User: The target is a bacterial transcriptional activator domain-containing protein from Anaerolineae.

Target sequence: MAEDRYTDWVIEMRREIASDFCDLLTLLADVYAALGQYPQAIDAGETALRKDPLLESVYRRLMRYHYCQGEKGQALRVYRDCLKLFEELFGESPTLATRELHQAIAGDQPVDCLAKE

Starting antibody Fv, numbered sequentially along each chain: VH: EVQLVESGGDLVKPGGSLKLSCAASGFTFSDGLDSWVRQTPDKRLEWVATINSSGGKTYYPDTVKGRFTISRDNAKNTLYLQMSSLKSEDTAMYYCTRRDLSESGTYPFMQYWGQGTSVTVSS VL: NIMMTQSPSSLAVSAGEKVTMNCKSSQSIEIFTFDVYALAWYQQKPGQSPKLLIYWASRRASGVPDRFTGSGSGTDFTLTISSVQTEDLAVYYCHQISSASSYTFGGGTKLEIK

Expert: Every structure and outcome here comes from computation, with no measurement behind it.

User: The first round pairs VH L33I with VH P108Y. L33 rests against target F90 and E92, and P108 against target L54 and F90. What does this do to predicted affinity?

Expert: It leaves predicted affinity about level, so the starting design remains the parent sequence. Both positions keep their partners, and the larger VH Y108 also reaches target L89. The binder shifts, gaining some contacts and losing others, which may cancel out.

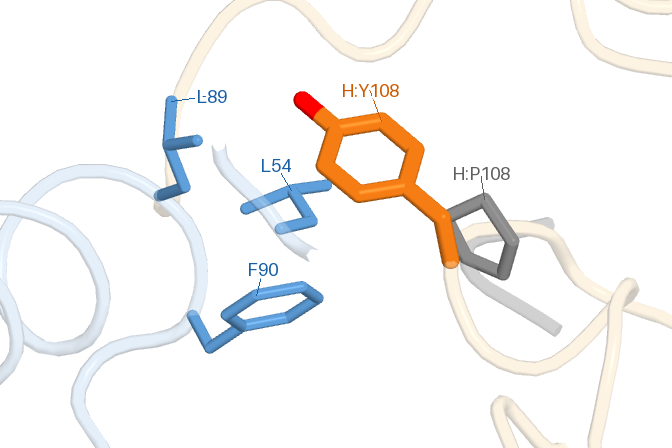
VH P108Y with target L54, L89 and F90 in blue, the old side chain in gray and the new in orange, with the old binder overlaid on the new pose. Throughout, dashed lines are the polar contacts of just the one model drawn; only those that persist from model to model count as bonds in the text.

User: VL Y103 only grazes target L89. Does VL Y103H weaken the modelled interaction?

Expert: No, the modelled interaction tightens, and the substitution joins the parent sequence. VL H103 has no stable target contact. VL D35 now meets target R50, while VH N52 leaves target E92 and VL I31 draws back from target L89. These contacts don't readily explain the gain, which may be indirect.

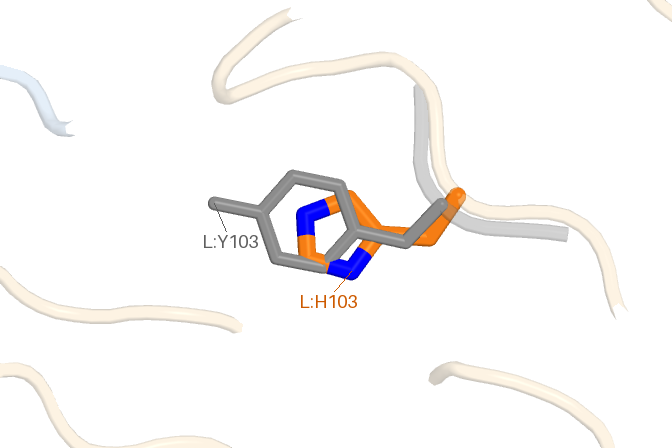
VL Y103H, with the old binder overlaid on the new pose and no target residue near enough to draw.

User: VL D35 lies against target R50, shares a backbone hydrogen bond with it, and forms a salt bridge with target K51. What happens with VL D35E?

Expert: Predicted binding stays about level, and the parent sequence stands. VL E35 keeps those contacts and adds a salt bridge to target R50. The longer acid's flexibility may offset the extra pairing.

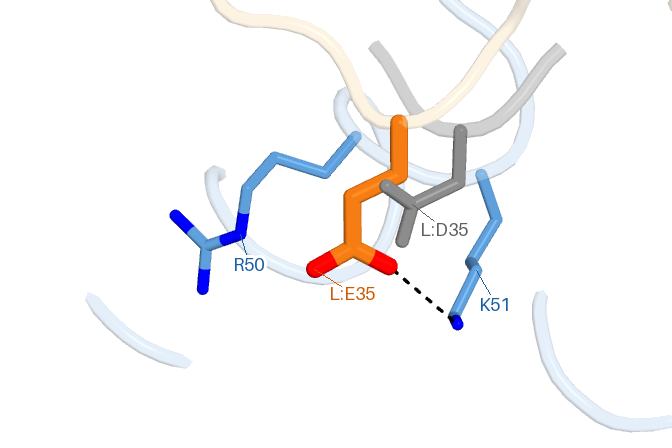
VL D35E beside target R50 and K51.

User: VL F34 nestles against target L49, R50, P53 and L85, while VL S99 skims target E88 and L89. Should I expect VL F34Y with VL S99G to change binding?

Expert: Expect a change for the worse, so neither is kept. VL Y34 only brushes target L49 and Y59, while VL G99 keeps the same faint contacts. A hydroxyl may suit this largely nonpolar patch poorly, though glycine could also loosen its loop.

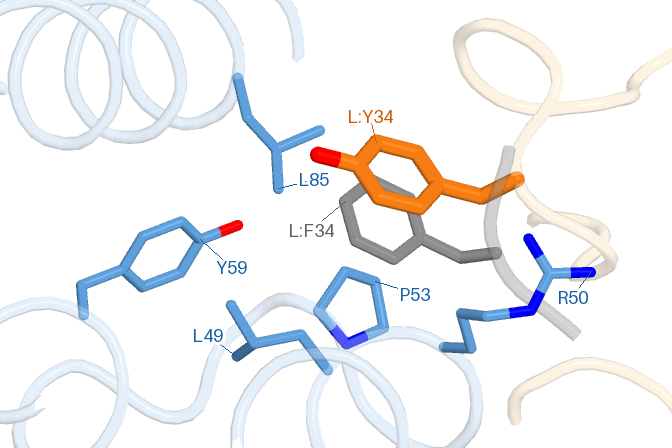
VL F34Y with target L49, R50, P53, Y59 and L85.

User: VH L101 sits against target F90 and E92, and VH Y107 has no lasting target contact. What do VH L101P and VH Y107R do in the prediction?

Expert: They sharply reduce predicted affinity and are dropped. VH P101 loses both partners, which VH R107 picks up, forming a salt bridge with target E92. The binder moves, and VH E103 loses its salt bridge to target R60 and hydrogen bond to target T95. CDR-H3, which carries both substitutions, may be distorted.

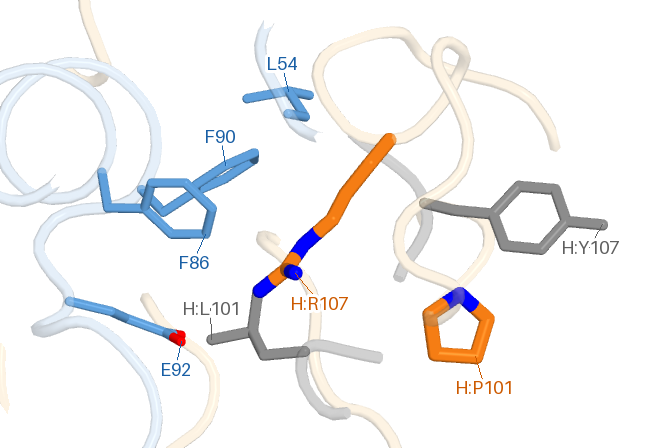
VH Y107R and L101P with target L54, F86, F90 and E92.

User: Does VH L101P alone, replacing that leucine on target F90 and E92, weaken the modelled interaction?

Expert: Yes, the modelled interaction weakens, though less than with the pair, and leucine stays. VH Y107 moves onto target F90, but VH P101 disengages and VH E103 again loses target R60 and T95. Proline's short ring and constrained backbone probably cost both packing and loop shape.

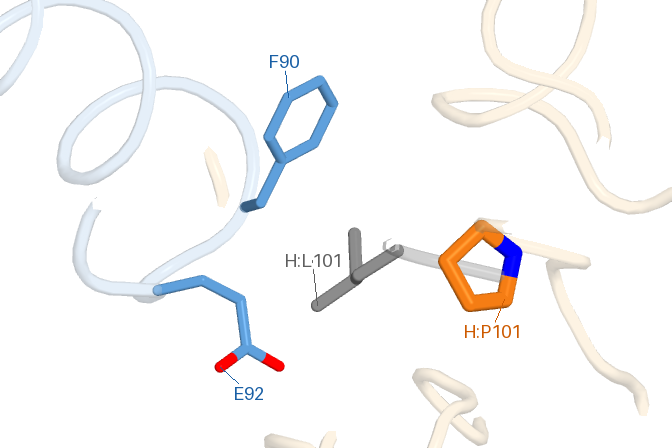
VH L101P with target F90 and E92.

User: What happens when VH L101P comes with VL D35E? The leucine contacts target F90 and E92, and the aspartate target R50 and K51.

Expert: Predicted binding deteriorates greatly, so the parent sequence is unchanged. Neither new residue holds onto the target, and VL F34 loses target L49. VL D35E is tolerated alone, so its contacts may depend on an intact CDR-H3 seating the binder.

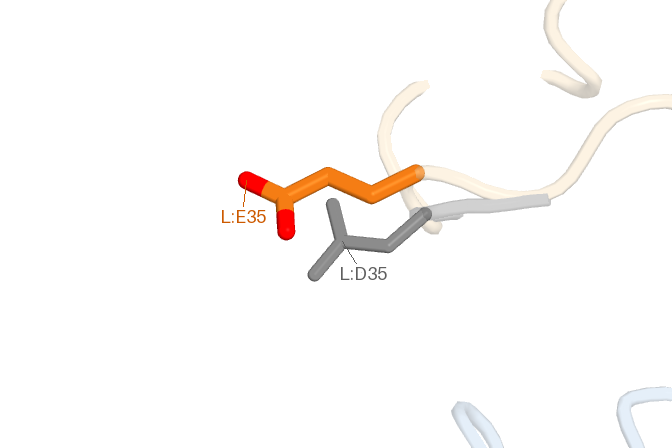
VL D35E, with the old binder overlaid on the new pose and no target residue within drawing range.

User: VL T33 brushes target R50, and VL V36 rests on target K51 and P53. Should I expect VL T33D with VL V36Y to leave binding intact?

Expert: No, predicted binding is far worse, and both are discarded. VL D33 finds no steady partner, while VL Y36 lies against target D52 and hydrogen-bonds to it. The binder shifts, pulling VH L33 off target F90 and VH N52 and K57 off target G91. Tyrosine's bulk may be responsible, but the added charge cannot be excluded.

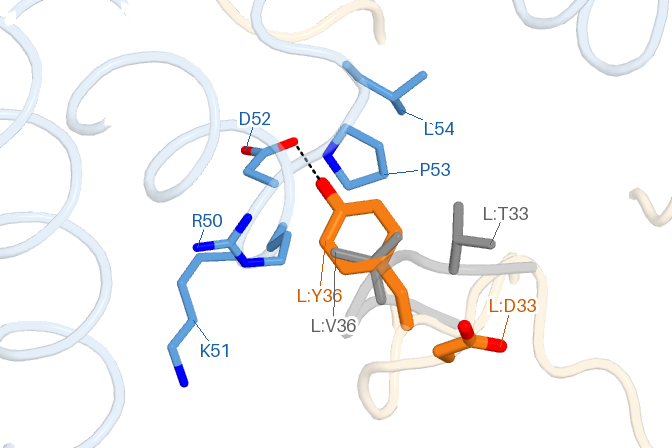
VL V36Y and T33D with target R50, K51, D52, P53 and L54.

User: VH L33 contacts target F90 and E92, while VH G56 has no regular target partner. What do VH L33V and VH G56S do to predicted affinity?

Expert: They raise predicted affinity, and both enter the parent sequence. VH V33 keeps the same partners, and VH S56 gains none, so the contacts leave the improvement unexplained. Valine may fit more neatly, or serine may steady CDR-H2; this round cannot separate them.

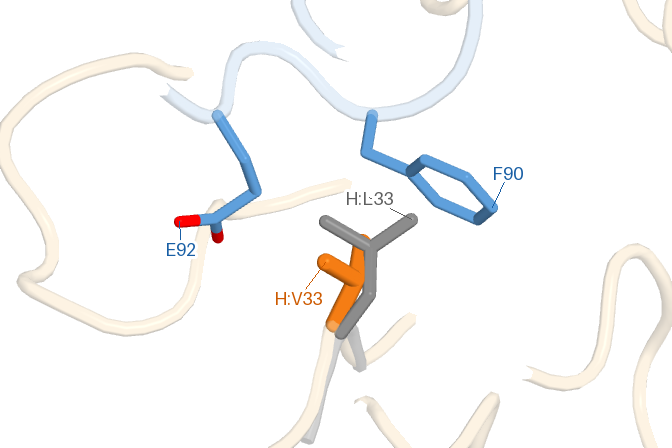
VH L33V with target F90 and E92, the old binder overlaid on the new pose.

User: In this parent sequence, VH L101 still meets target F90 and E92. Does VH L101P weaken the computed interaction here?

Expert: Yes, the computed interaction weakens greatly, and proline is rejected. VH P101 loses both contacts, VH E103 its salt bridge to target R60, and VH T106 its hold on target L54 and F90. VH Y107 and P108 reach target F90, but apparently cannot replace the leucine.

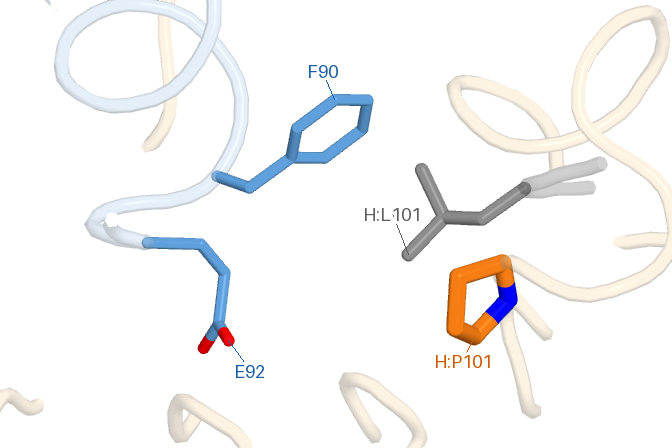
VH L101P beside target F90 and E92.

User: VH Y107 grazes target L54 and F90, and VL I31 grazes target L85 and L89. What happens with VH Y107R plus VL I31L?

Expert: Binding is predicted to deteriorate, so neither carries forward. VH R107 leans on target L54 and hydrogen-bonds to its backbone, and VL L31 settles on target L89. However, VH T106 loses target L54 and F90. Placing a charge beside nonpolar residues may be costly, though either substitution could be responsible.

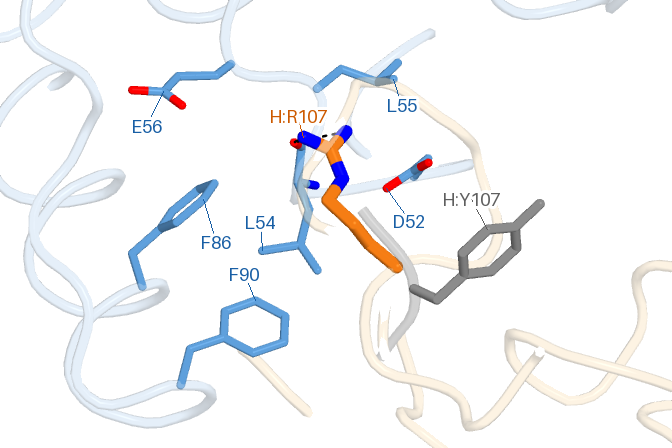
VH Y107R with target D52, L54, L55, E56, F86 and F90.

User: VH S53 hydrogen-bonds to target E92 through backbone and side chain, and VH R99 lies against target F90. Should I expect VH S53G with VH R99I to change binding?

Expert: Expect it to remain about the same, with no update to the parent sequence. VH G53 keeps the backbone bond and VH I99 still meets target F90, while some contacts rearrange elsewhere. This suggests that neither the hydroxyl nor the positive charge is essential.

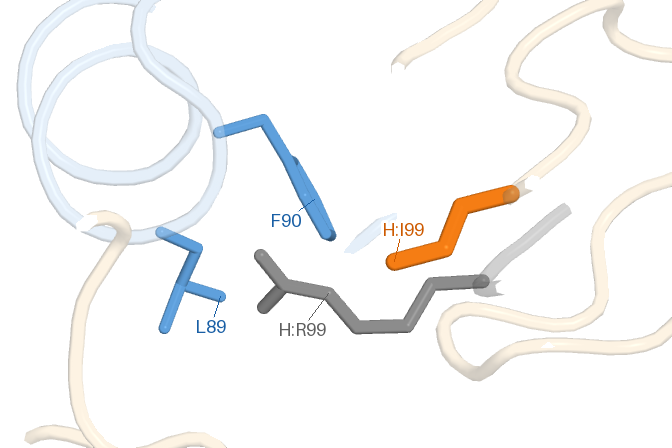
VH R99I with target L89 and F90.

User: What does VH R99I with VH T106A do to predicted affinity? Both original residues touch target F90, and the threonine also touches target L54.

Expert: Predicted affinity hardly moves, so the parent sequence stays. VH I99 holds target F90, but VH A106 disengages and VH V33 loses target F90. A new backbone hydrogen bond between VL A100 and target L89 may compensate.

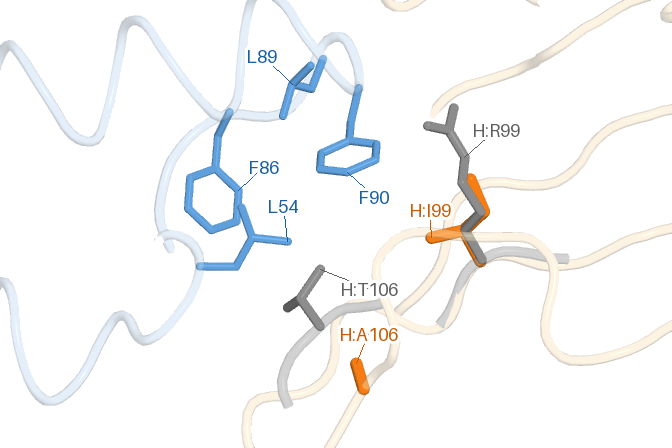
VH R99I and T106A with target L54, F86, L89 and F90.

User: VH G105 makes no persistent target contact. Does VH G105E weaken the modelled interaction?

Expert: No, the modelled interaction is essentially unaffected, and glycine is retained. VH E105 also lacks a target partner, probably leaving its charge in solvent.

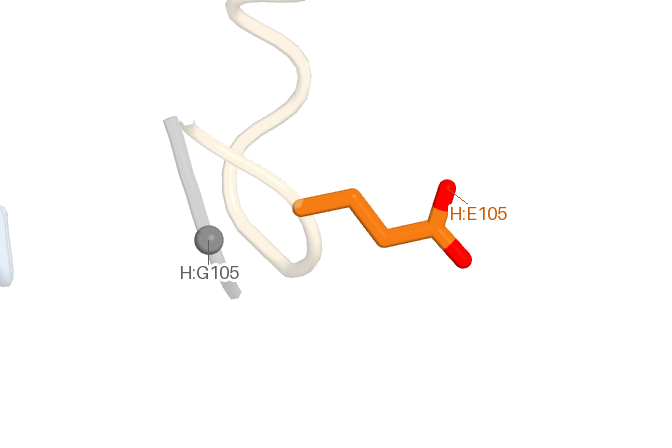
VH G105E, with the old binder overlaid on the new pose and no target residue close enough to show.

User: VH N52 hydrogen-bonds to the backbone of target G91, and VL F32 rests on target K84 and L85. What happens with VH N52R and VL F32L?

Expert: Predicted binding deteriorates sharply, and both are dropped. VH R52 keeps the hydrogen bond and reaches target E92, but VL L32 loses its grip. VH K57 also leaves target G91, and VH T106 leaves target F90. The missing aromatic ring, crowding by arginine, or both could explain it.

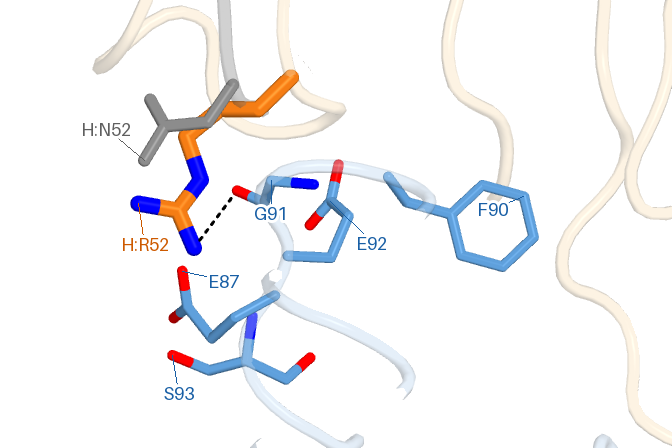
VH N52R with target E87, F90, G91, E92 and S93.

User: Which design comes out best overall?

Expert: The one carrying VL Y103H, VH L33V and VH G56S. It is predicted to bind far better than the start, with moderate confidence in the modelled interface.

Its sequence: VH: EVQLVESGGDLVKPGGSLKLSCAASGFTFSDGVDSWVRQTPDKRLEWVATINSSGSKTYYPDTVKGRFTISRDNAKNTLYLQMSSLKSEDTAMYYCTRRDLSESGTYPFMQYWGQGTSVTVSS VL: NIMMTQSPSSLAVSAGEKVTMNCKSSQSIEIFTFDVYALAWYQQKPGQSPKLLIYWASRRASGVPDRFTGSGSGTDFTLTISSVQTEDLAVYYCHQISSASSHTFGGGTKLEIK

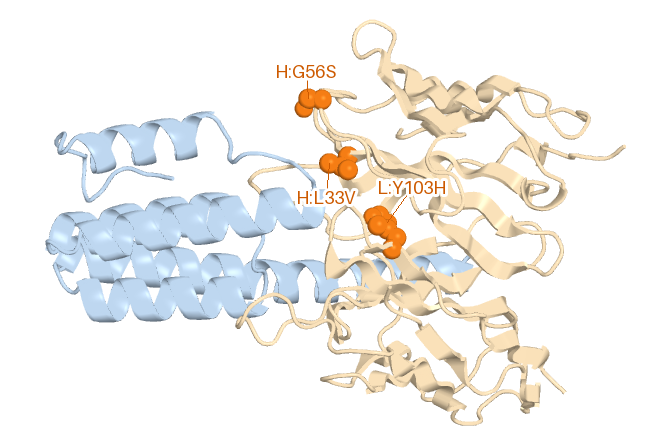
The whole final complex, with the target pale blue, the binder pale orange and side chains that differ from the start as orange spheres.

User: What does this target want from a binder?

Expert: The predictions favor nonpolar packing around target F90, from leucine at VH 101, an aliphatic residue at VH 33, and either arginine or isoleucine at VH 99. They also favor keeping VL F34, V36 and W56 around target L49, P53 and L54, and VL F32 on target K84 and L85.

Polar contacts frame these patches: VH N52 with target G91, VH S53 with target E92, VH K57 with target E87, VH E103 with target R60 and T95, and VL A100's backbone with target E88. Histidine at VL 103 appears to help indirectly, while VH V33 and S56 are supported only as a pair.

The clearest thing to avoid is proline at VH 101. Evidence from paired substitutions alone also argues against arginine at VH 52 or 107, tyrosine at VL 34 or 36, and leucine at VL 32. Overall, the predictions favor preserving the existing packing over simply adding contacts.